# Side-chain replacements in a minibinder against an SRPBCC family protein

The target was an SRPBCC family protein from Actinomycetota.

Target sequence: MATLRRSVEVAAPAADVWTLVGDFSAIHRWHPQVSAPTLRGASPHTPGAERVFGAGTEEELVERLVERDESARRLVYTMPDPPFPITNHRAVLEVVPRDDRHCTVVWTAMFDCSPETARELESVIGDGVFAVGLNALAERYGRGASASG

Starting binder sequence: SKRSRRAHLWSLRLTYNGVATALKKAKNPTEEQLKELKRLFDEMEKNHPEDTEEYYEKLKELMEKAKALIKEANQ

The two are predicted to dock like this:
């Protein structure tokens, strides 16, 4: 099993940050590389909802919401058909309060793959997607500390 | 391989969206700069390398050109 994790500390209350990042349908509002997904399912906050990037294209990617816990400020999603040679993919986005005006946003992915694929995805997903999105949050809210790799 | 191609195209789409966003938010972006950025990325997609190492080498070159456009637009 491989694990990717990136985090950033931001100068905003956890509840404020969660209002933005906890909306599974609205990742494009905070992640600068992401365009608005096509939404499938009855409700974007209910497990089983899907956000589809590049619908109808060769590089289409589906992410399916598995869990959403409002009180824990955590959501869990998976890729049912990943573009990488991985299995058992799960990702977690969580907003952890530090104090009344600071929080840590933690983005984790877990999956099974070869060591070679794990090294590739540290760069492609970890640095290329997770760090980019988290750094954008730090710019939006003000940094508490540097994003960690 | 087909799986490598899909992953590479996915990465290219995200990269384009990011640099296009940055260029549009620059101080003085021009339509010519936006068209050139799209042309560079369309050319990369059309002539997509099958080899992963070659793909990332070409992506790095493409990023330097994109950064130059953004830098120019911010002057």
């Amino acid at each position: 099993m491989a694990t990717l994790r990136r985090s950033v500390e931001v100068a905003a209350p956890a509840a404020d940050v969660w209002t933005l990042v906890g909306d599974f349908s609205a990742i494009h509002r905070w992640h600068p590389q992401v365009s608005a997904p096509t939404l499938r399912g009855a409700s974007p906050h209910t497990p089983g909802a899907e956000r589809v990037f590049g619908a109808g294209t060769e590089e289409e990617l589906v992410e399916r919401l598995v869990e959403r816990d409002e009180s824990a400020r955590r959501l869990v999603y998976t890729m049912p058909d990943p573009p990488f040679p991985i299995t058992n993919h799960r990702a977690v986005l969580e907003v952890v309060p530090r104090d009344d005006r600071h929080c840590t946003v933690v983005w984790t992915a877990m999956f099974d793959c070869s060591p070679e694929t794990a090294r590739e995805l540290e760069s492609v997903i970890g640095d290329g997607v997770f760090a980019v999105g988290l750094n954008a949050l730090a710019e939006r809210y003000g940094r508490g500390a540097s994003a960690s790799g | 391989s087909k799986r490598s191609r899909r992953a590479h195209l996915w990465s290219l789409r995200l990269t384009y969206n990011g640099v296009a966003t940055a260029l549009k938010k620059a101080k003085n972006p021009t339509e010519e700069q936006l068209k050139e950025l799209k042309r560079l990325f369309d050319e990369m997609e059309k002539n997509h390398p099958e080899d992963t190492e070659e793909y990332y080498e070409k992506l790095k070159e493409l990023m330097e050109k994109a950064k130059a456009l953004i830098k120019e637009a911010n002057q």

All structures and binding effects were computed rather than measured.

## L14V and V19Q

The L14V/V19Q variant was predicted to bind far worse than the starting design, which remained the template. In binder helix 1, L14 had rested against target Q33 and V129, while V19 had no lasting contact. The variant could not be placed reliably on the target, and neither replacement could be blamed alone.

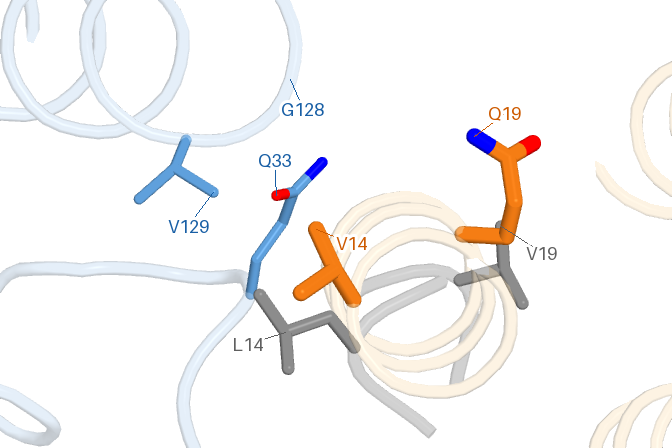
L14V and V19Q with target Q33, G128 and V129; old side chains are gray, new ones orange and target residues blue. Only one of the repeated predictions is pictured each time, with dashes for its possible hydrogen bonds; some don't hold up in repeat predictions, and the text doesn't count them.

## R3F and S11V

With R3F and S11V, predicted binding went up. Binder loop residue R3 had hydrogen-bonded to the backbone of target P82 and F84. F3 gave up those bonds but kept the packing against target F84 and P85 and added E120 and L121, suggesting that a ring suited this largely nonpolar patch. In helix 1, V11 brushed target V124, where serine had made no stable contact. Both replacements entered the template.

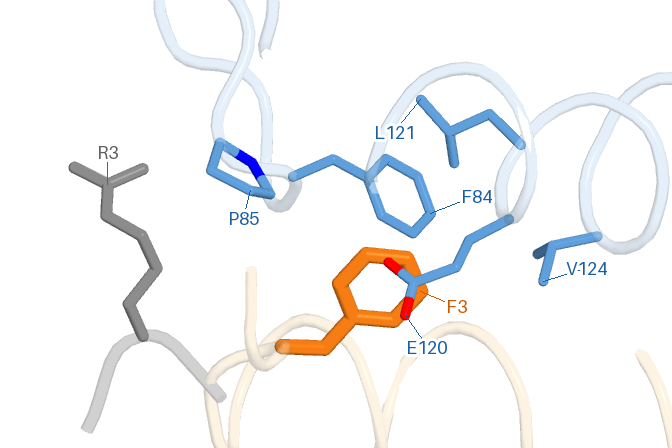
R3F with target F84, P85, E120 and L121, the old binder overlaid on the new pose.

## F3W and D51E

For F3W/D51E, computed affinity was far lower than the template's. W3 reached target V124 but lost P85 and L121, and binder W10 and L14 both lost target V129. Binder loop position 51 made no lasting contact either way, so the larger indole may have fitted poorly and disturbed helix 1.

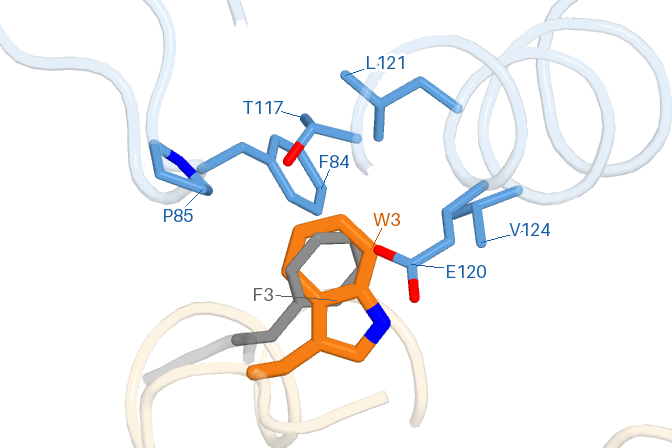
F3W with target F84, P85, E120, L121 and V124.

## L14A and L34K

The L14A/L34K variant bound far worse in the prediction and had no dependable pose. Alanine removed most of the side chain that had met target Q33 and V129. Binder L34 lay outside the interface in helix 2, where lysine might have unsettled the fold.

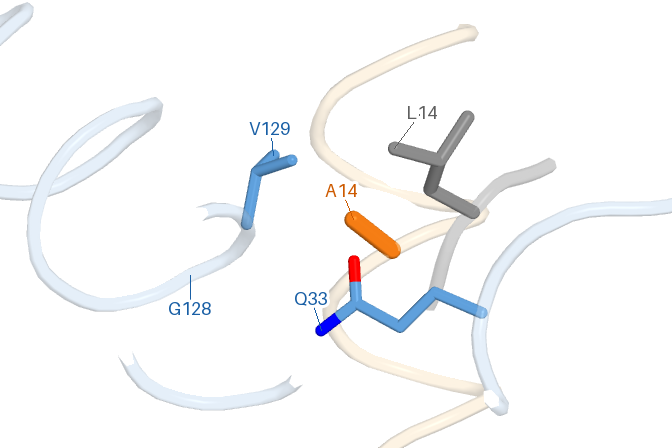
L14A with target Q33, G128 and V129.

## F3R and E57K

With F3R and E57K, modelled binding fell sharply. The ring that had covered target F84, P85, E120 and L121 was gone, and the pose became uncertain. Yet the starting design had docked with R3, so E57K in helix 3 may have contributed, although E57 had not engaged the target.

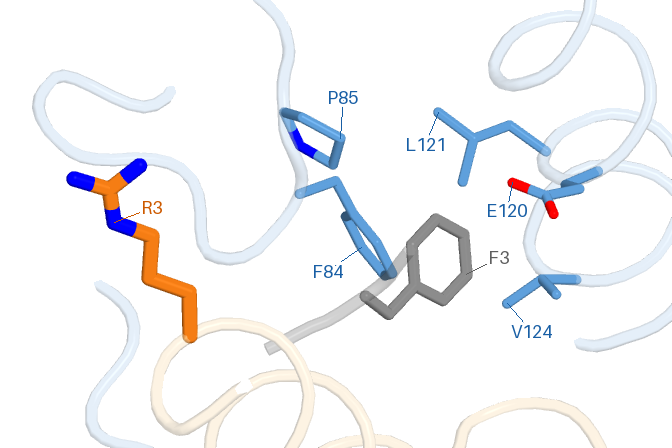
F3R with target F84, P85, E120 and L121, the variant overlaid on the earlier pose.

## S1K and L9N

Expected affinity for S1K/L9N was far below the template's. The binder's terminal S1 had grazed target E116, T117 and E120, and L9 in helix 1 had lain against target E58 and E59. Although lysine might seem suited to acidic neighbours, no reliable pose emerged. Lost leucine packing was one possible cause.

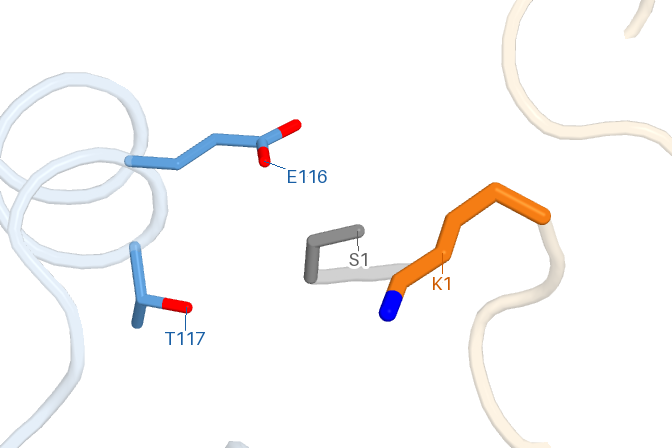
S1K with target E116 and T117, the variant overlaid on the earlier pose.

## L14M and N17D

The L14M/N17D variant was predicted to bind far worse, and its placement was uncertain. Both helix 1 positions had touched target Q33, with binder N17 hydrogen-bonding to its backbone. Aspartate lacks asparagine's amide donor and plausibly could not keep that bond, though methionine's effect was not separated.

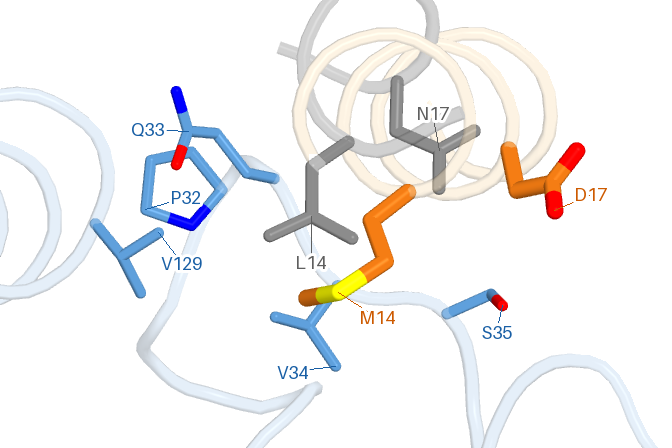
L14M and N17D with target P32, Q33 and V129.

## L14Y and G18F

With L14Y and G18F, predicted binding dropped steeply. Y14 added target H31 to leucine's contacts, and F18 pressed on target Q33, which glycine had only skimmed. However, binder N17 and T21 lost their hydrogen bonds to the backbone of target Q33 and P32. The added bulk probably held this end of helix 1 out of position.

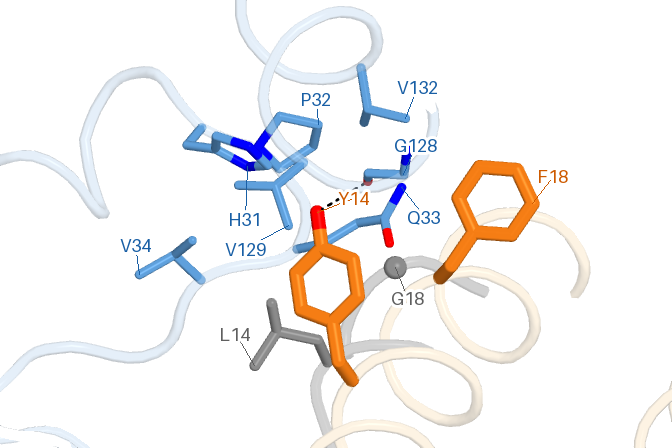
L14Y and G18F with target H31, P32, Q33 and V129.

## S1G, R5S and L9F

Computed affinity for S1G/R5S/L9F was lower than the template's. G1 lost serine's faint contacts, S5 lost a salt bridge from helix 1 to target E58, and F9 kept target E59 but not E58. The binder shifted: its W10 gained target F53 and E59, while its F3 left target F84, E120 and L121. The hold on target E58 may have helped set the pose.

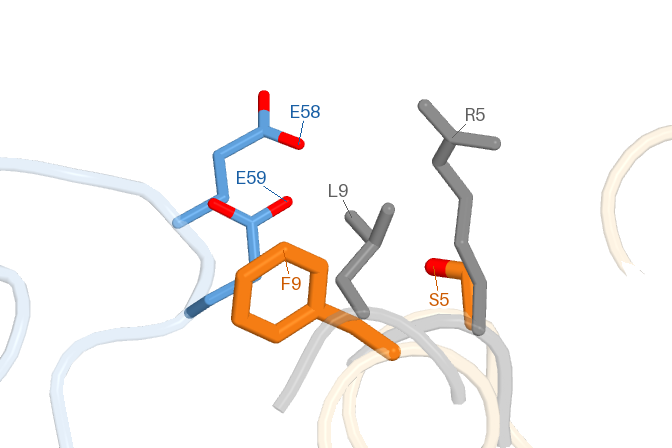
L9F and R5S with target E58 and E59.

## F3N and R13M

The F3N/R13M variant was modelled as binding far worse, with no trustworthy pose. A small polar amide replaced the ring on the target's F84 patch. In helix 1, methionine removed the charge of R13, which had lain against target F53 and the acidic E59. Either loss could have mattered.

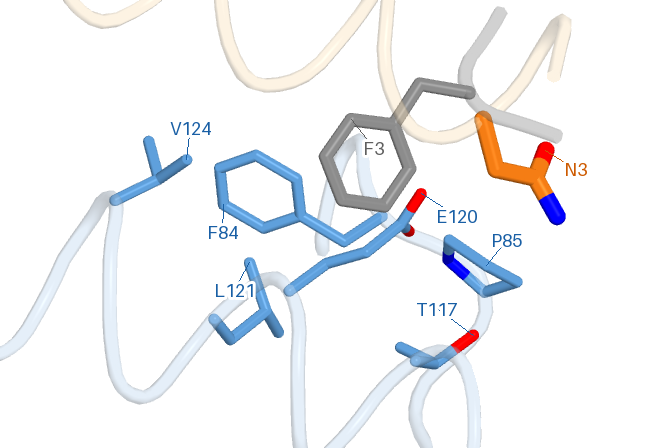
F3N with target F84, P85, E120 and L121.

## L14V, T15F and Y56L

With L14V, T15F and Y56L, predicted binding rose. In helix 1, T15 had made no lasting contact, whereas F15 lay against target V124 and G128; glycine leaves room for a ring to approach the backbone. V14 kept target Q33 but lost V129. In helix 3, L56 retained target V124 and added E120, and binder V11 settled against target V124 too.

The wider nonpolar contact probably helped, though no replacement was isolated. L14V was evidently tolerable here, unlike when paired with V19Q. All three entered the template.

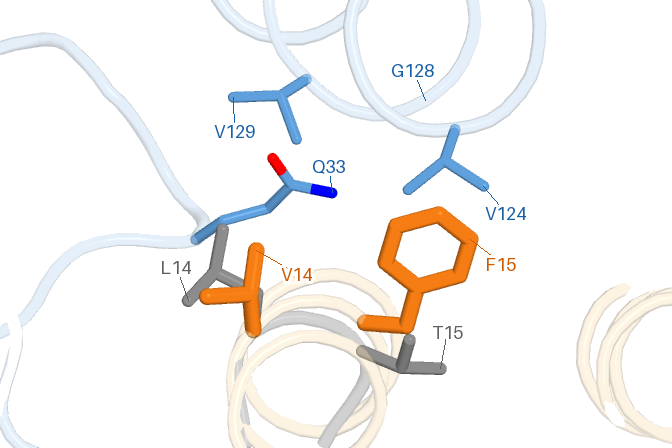
L14V and T15F with target Q33, V124, G128 and V129.

## F3Y and R13Q

For F3Y/R13Q, expected affinity was lower than the new template's. Y3 kept most of phenylalanine's contacts but lost target P85. Neutral Q13 only brushed target E59, with which arginine had formed a salt bridge. Both altered ring packing and the missing charge pair were plausible costs.

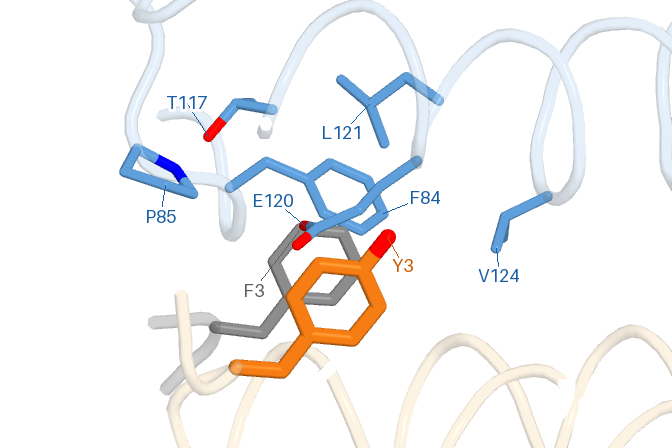
F3Y with target F84, P85, E120 and L121.

## R6S and N17G

The R6S/N17G variant bound far worse in the prediction and could not be docked with confidence. In helix 1, R6 had formed a salt bridge with target D81 and hydrogen bonds to the backbone of target E60 and D81. Serine was probably too short to substitute, while glycine removed the side chain bonded to target Q33.

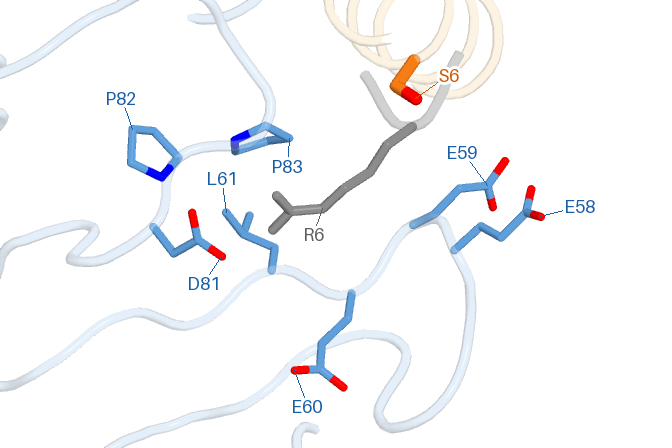
R6S with target E59, E60, D81 and P83.

## L9H, F15Q and N17L

With L9H, F15Q and N17L, modelled binding fell greatly. H9 touched target E59 instead of E58, Q15 traded ring packing for a hydrogen bond to the backbone of target G128, and L17 met target Q33 without bonding. Binder E45 also came near target E59, a likely repulsion. The new bond apparently could not offset these changes.

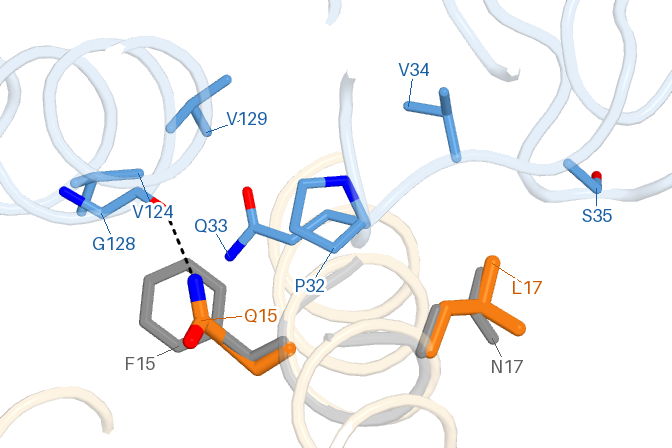
N17L and F15Q with target Q33, V124 and G128.

## K2E and F3G

Computed affinity for K2E/F3G was far lower than the template's. In the binder's opening loop, K2 had grazed target P85 and F3 had covered the patch around it; neither new residue held a contact. Binder S4 also lost its bond to the backbone of target P83, suggesting that the ring had helped seat the loop.

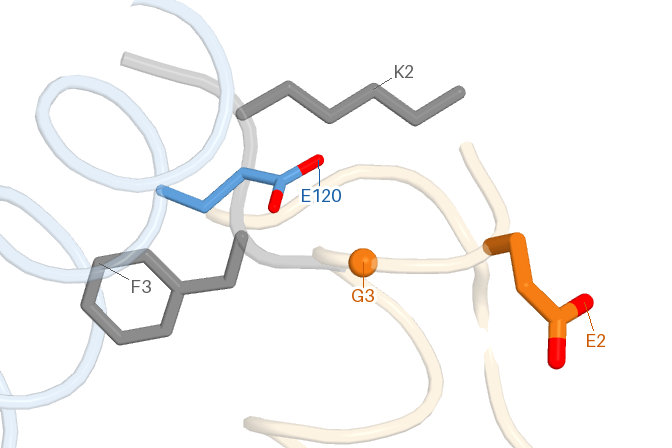
F3G and K2E with target E120, the old binder overlaid on the new pose.

## N17S and L56M

The N17S/L56M variant was predicted to bind worse. M56 preserved leucine's contacts with target E120 and V124. S17 still touched target Q33 but lost the hydrogen bond to its backbone, making serine's shorter reach the likelier cause.

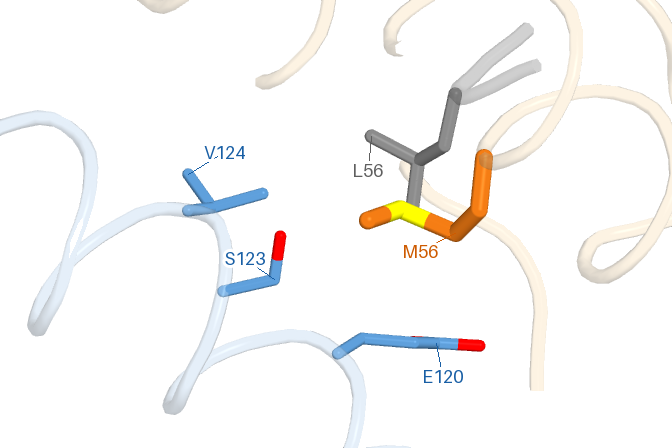
L56M with target E120, S123 and V124.

## V11S and F15T

With V11S and F15T, expected binding went down sharply. Both restored starting residues. V11 had sat against target F84 and V124, and F15 against target V124 and G128, whereas S11 merely grazed target V124 and T15 target Q33. Small polar groups seemed unable to cover this nonpolar surface.

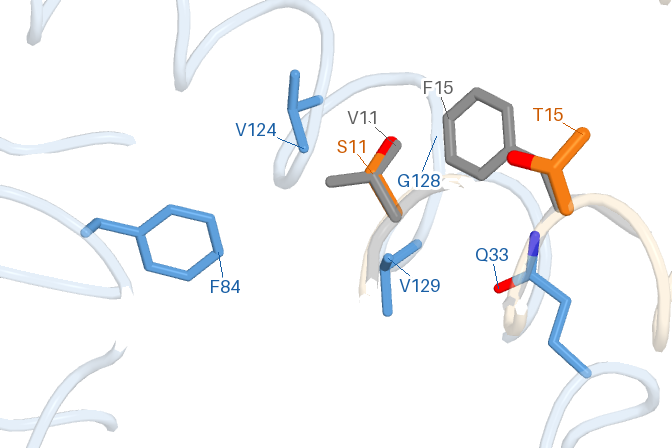
F15T and V11S with target Q33, F84, V124 and G128.

## R5L and A7I

For R5L/A7I, predicted affinity was far below the template's, and the pose was unresolved. Leucine could not reproduce R5's salt bridge with target E58. In helix 1, A7 had nestled against target P83 and F84, where branched isoleucine may have been too large.

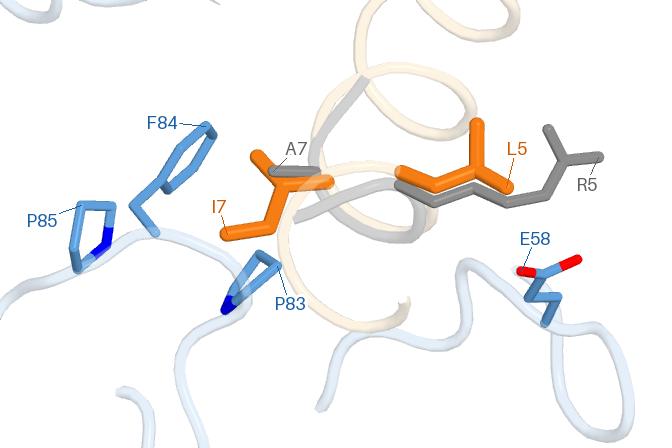
A7I and R5L with target E58, P83 and F84, the variant overlaid on the earlier pose.

## H48M and K60G

The H48M/K60G variant was predicted to bind better and became the template. Neither binder position, 48 in a loop or 60 in helix 3, had lasting target contact before or after, and binder L56 lost target V124. The contacts did not explain the gain.

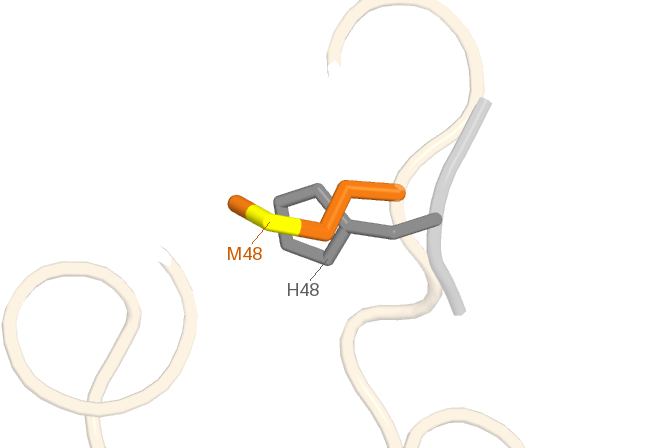
H48M, with no target residue near enough to be drawn.

## The final design

The best design carried R3F, S11V, L14V, T15F, H48M, Y56L and K60G. It was predicted to bind far better than the start, with a confidently modelled interface.

Final binder sequence: SKFSRRAHLWVLRVFYNGVATALKKAKNPTEEQLKELKRLFDEMEKNMPEDTEEYLEKLGELMEKAKALIKEANQ

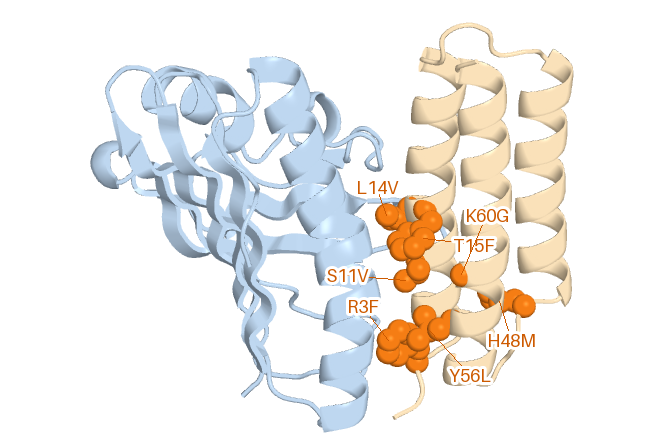
The final complex, with the target pale blue, the binder pale orange and side chains that differ from the start as orange spheres.

## What this target wanted from a binder

Because replacements always came in groups, preferences at single positions remained inferences. The predictions favored nonpolar cover from the binder's opening loop and helix 1: phenylalanine at 3 on target F84, P85 and L121, valine at 11 on target F84 and V124, and phenylalanine at 15 over target G128. A small A7 and the unvaried W10, which lay on target L61, F84 and I125, completed this face, flanked by binder V14 and L56.

They also favored polar anchors: arginines at binder positions 5, 6 and 13, paired with target E58, D81 and E59 respectively, and binder N17 and T21 bonded to the backbone of target Q33 and P32.

The predictions argued against replacing binder F3, even with another aromatic residue, neutralizing those arginines, exchanging N17, making 11 and 15 polar, or placing large rings at 14 and 18 together.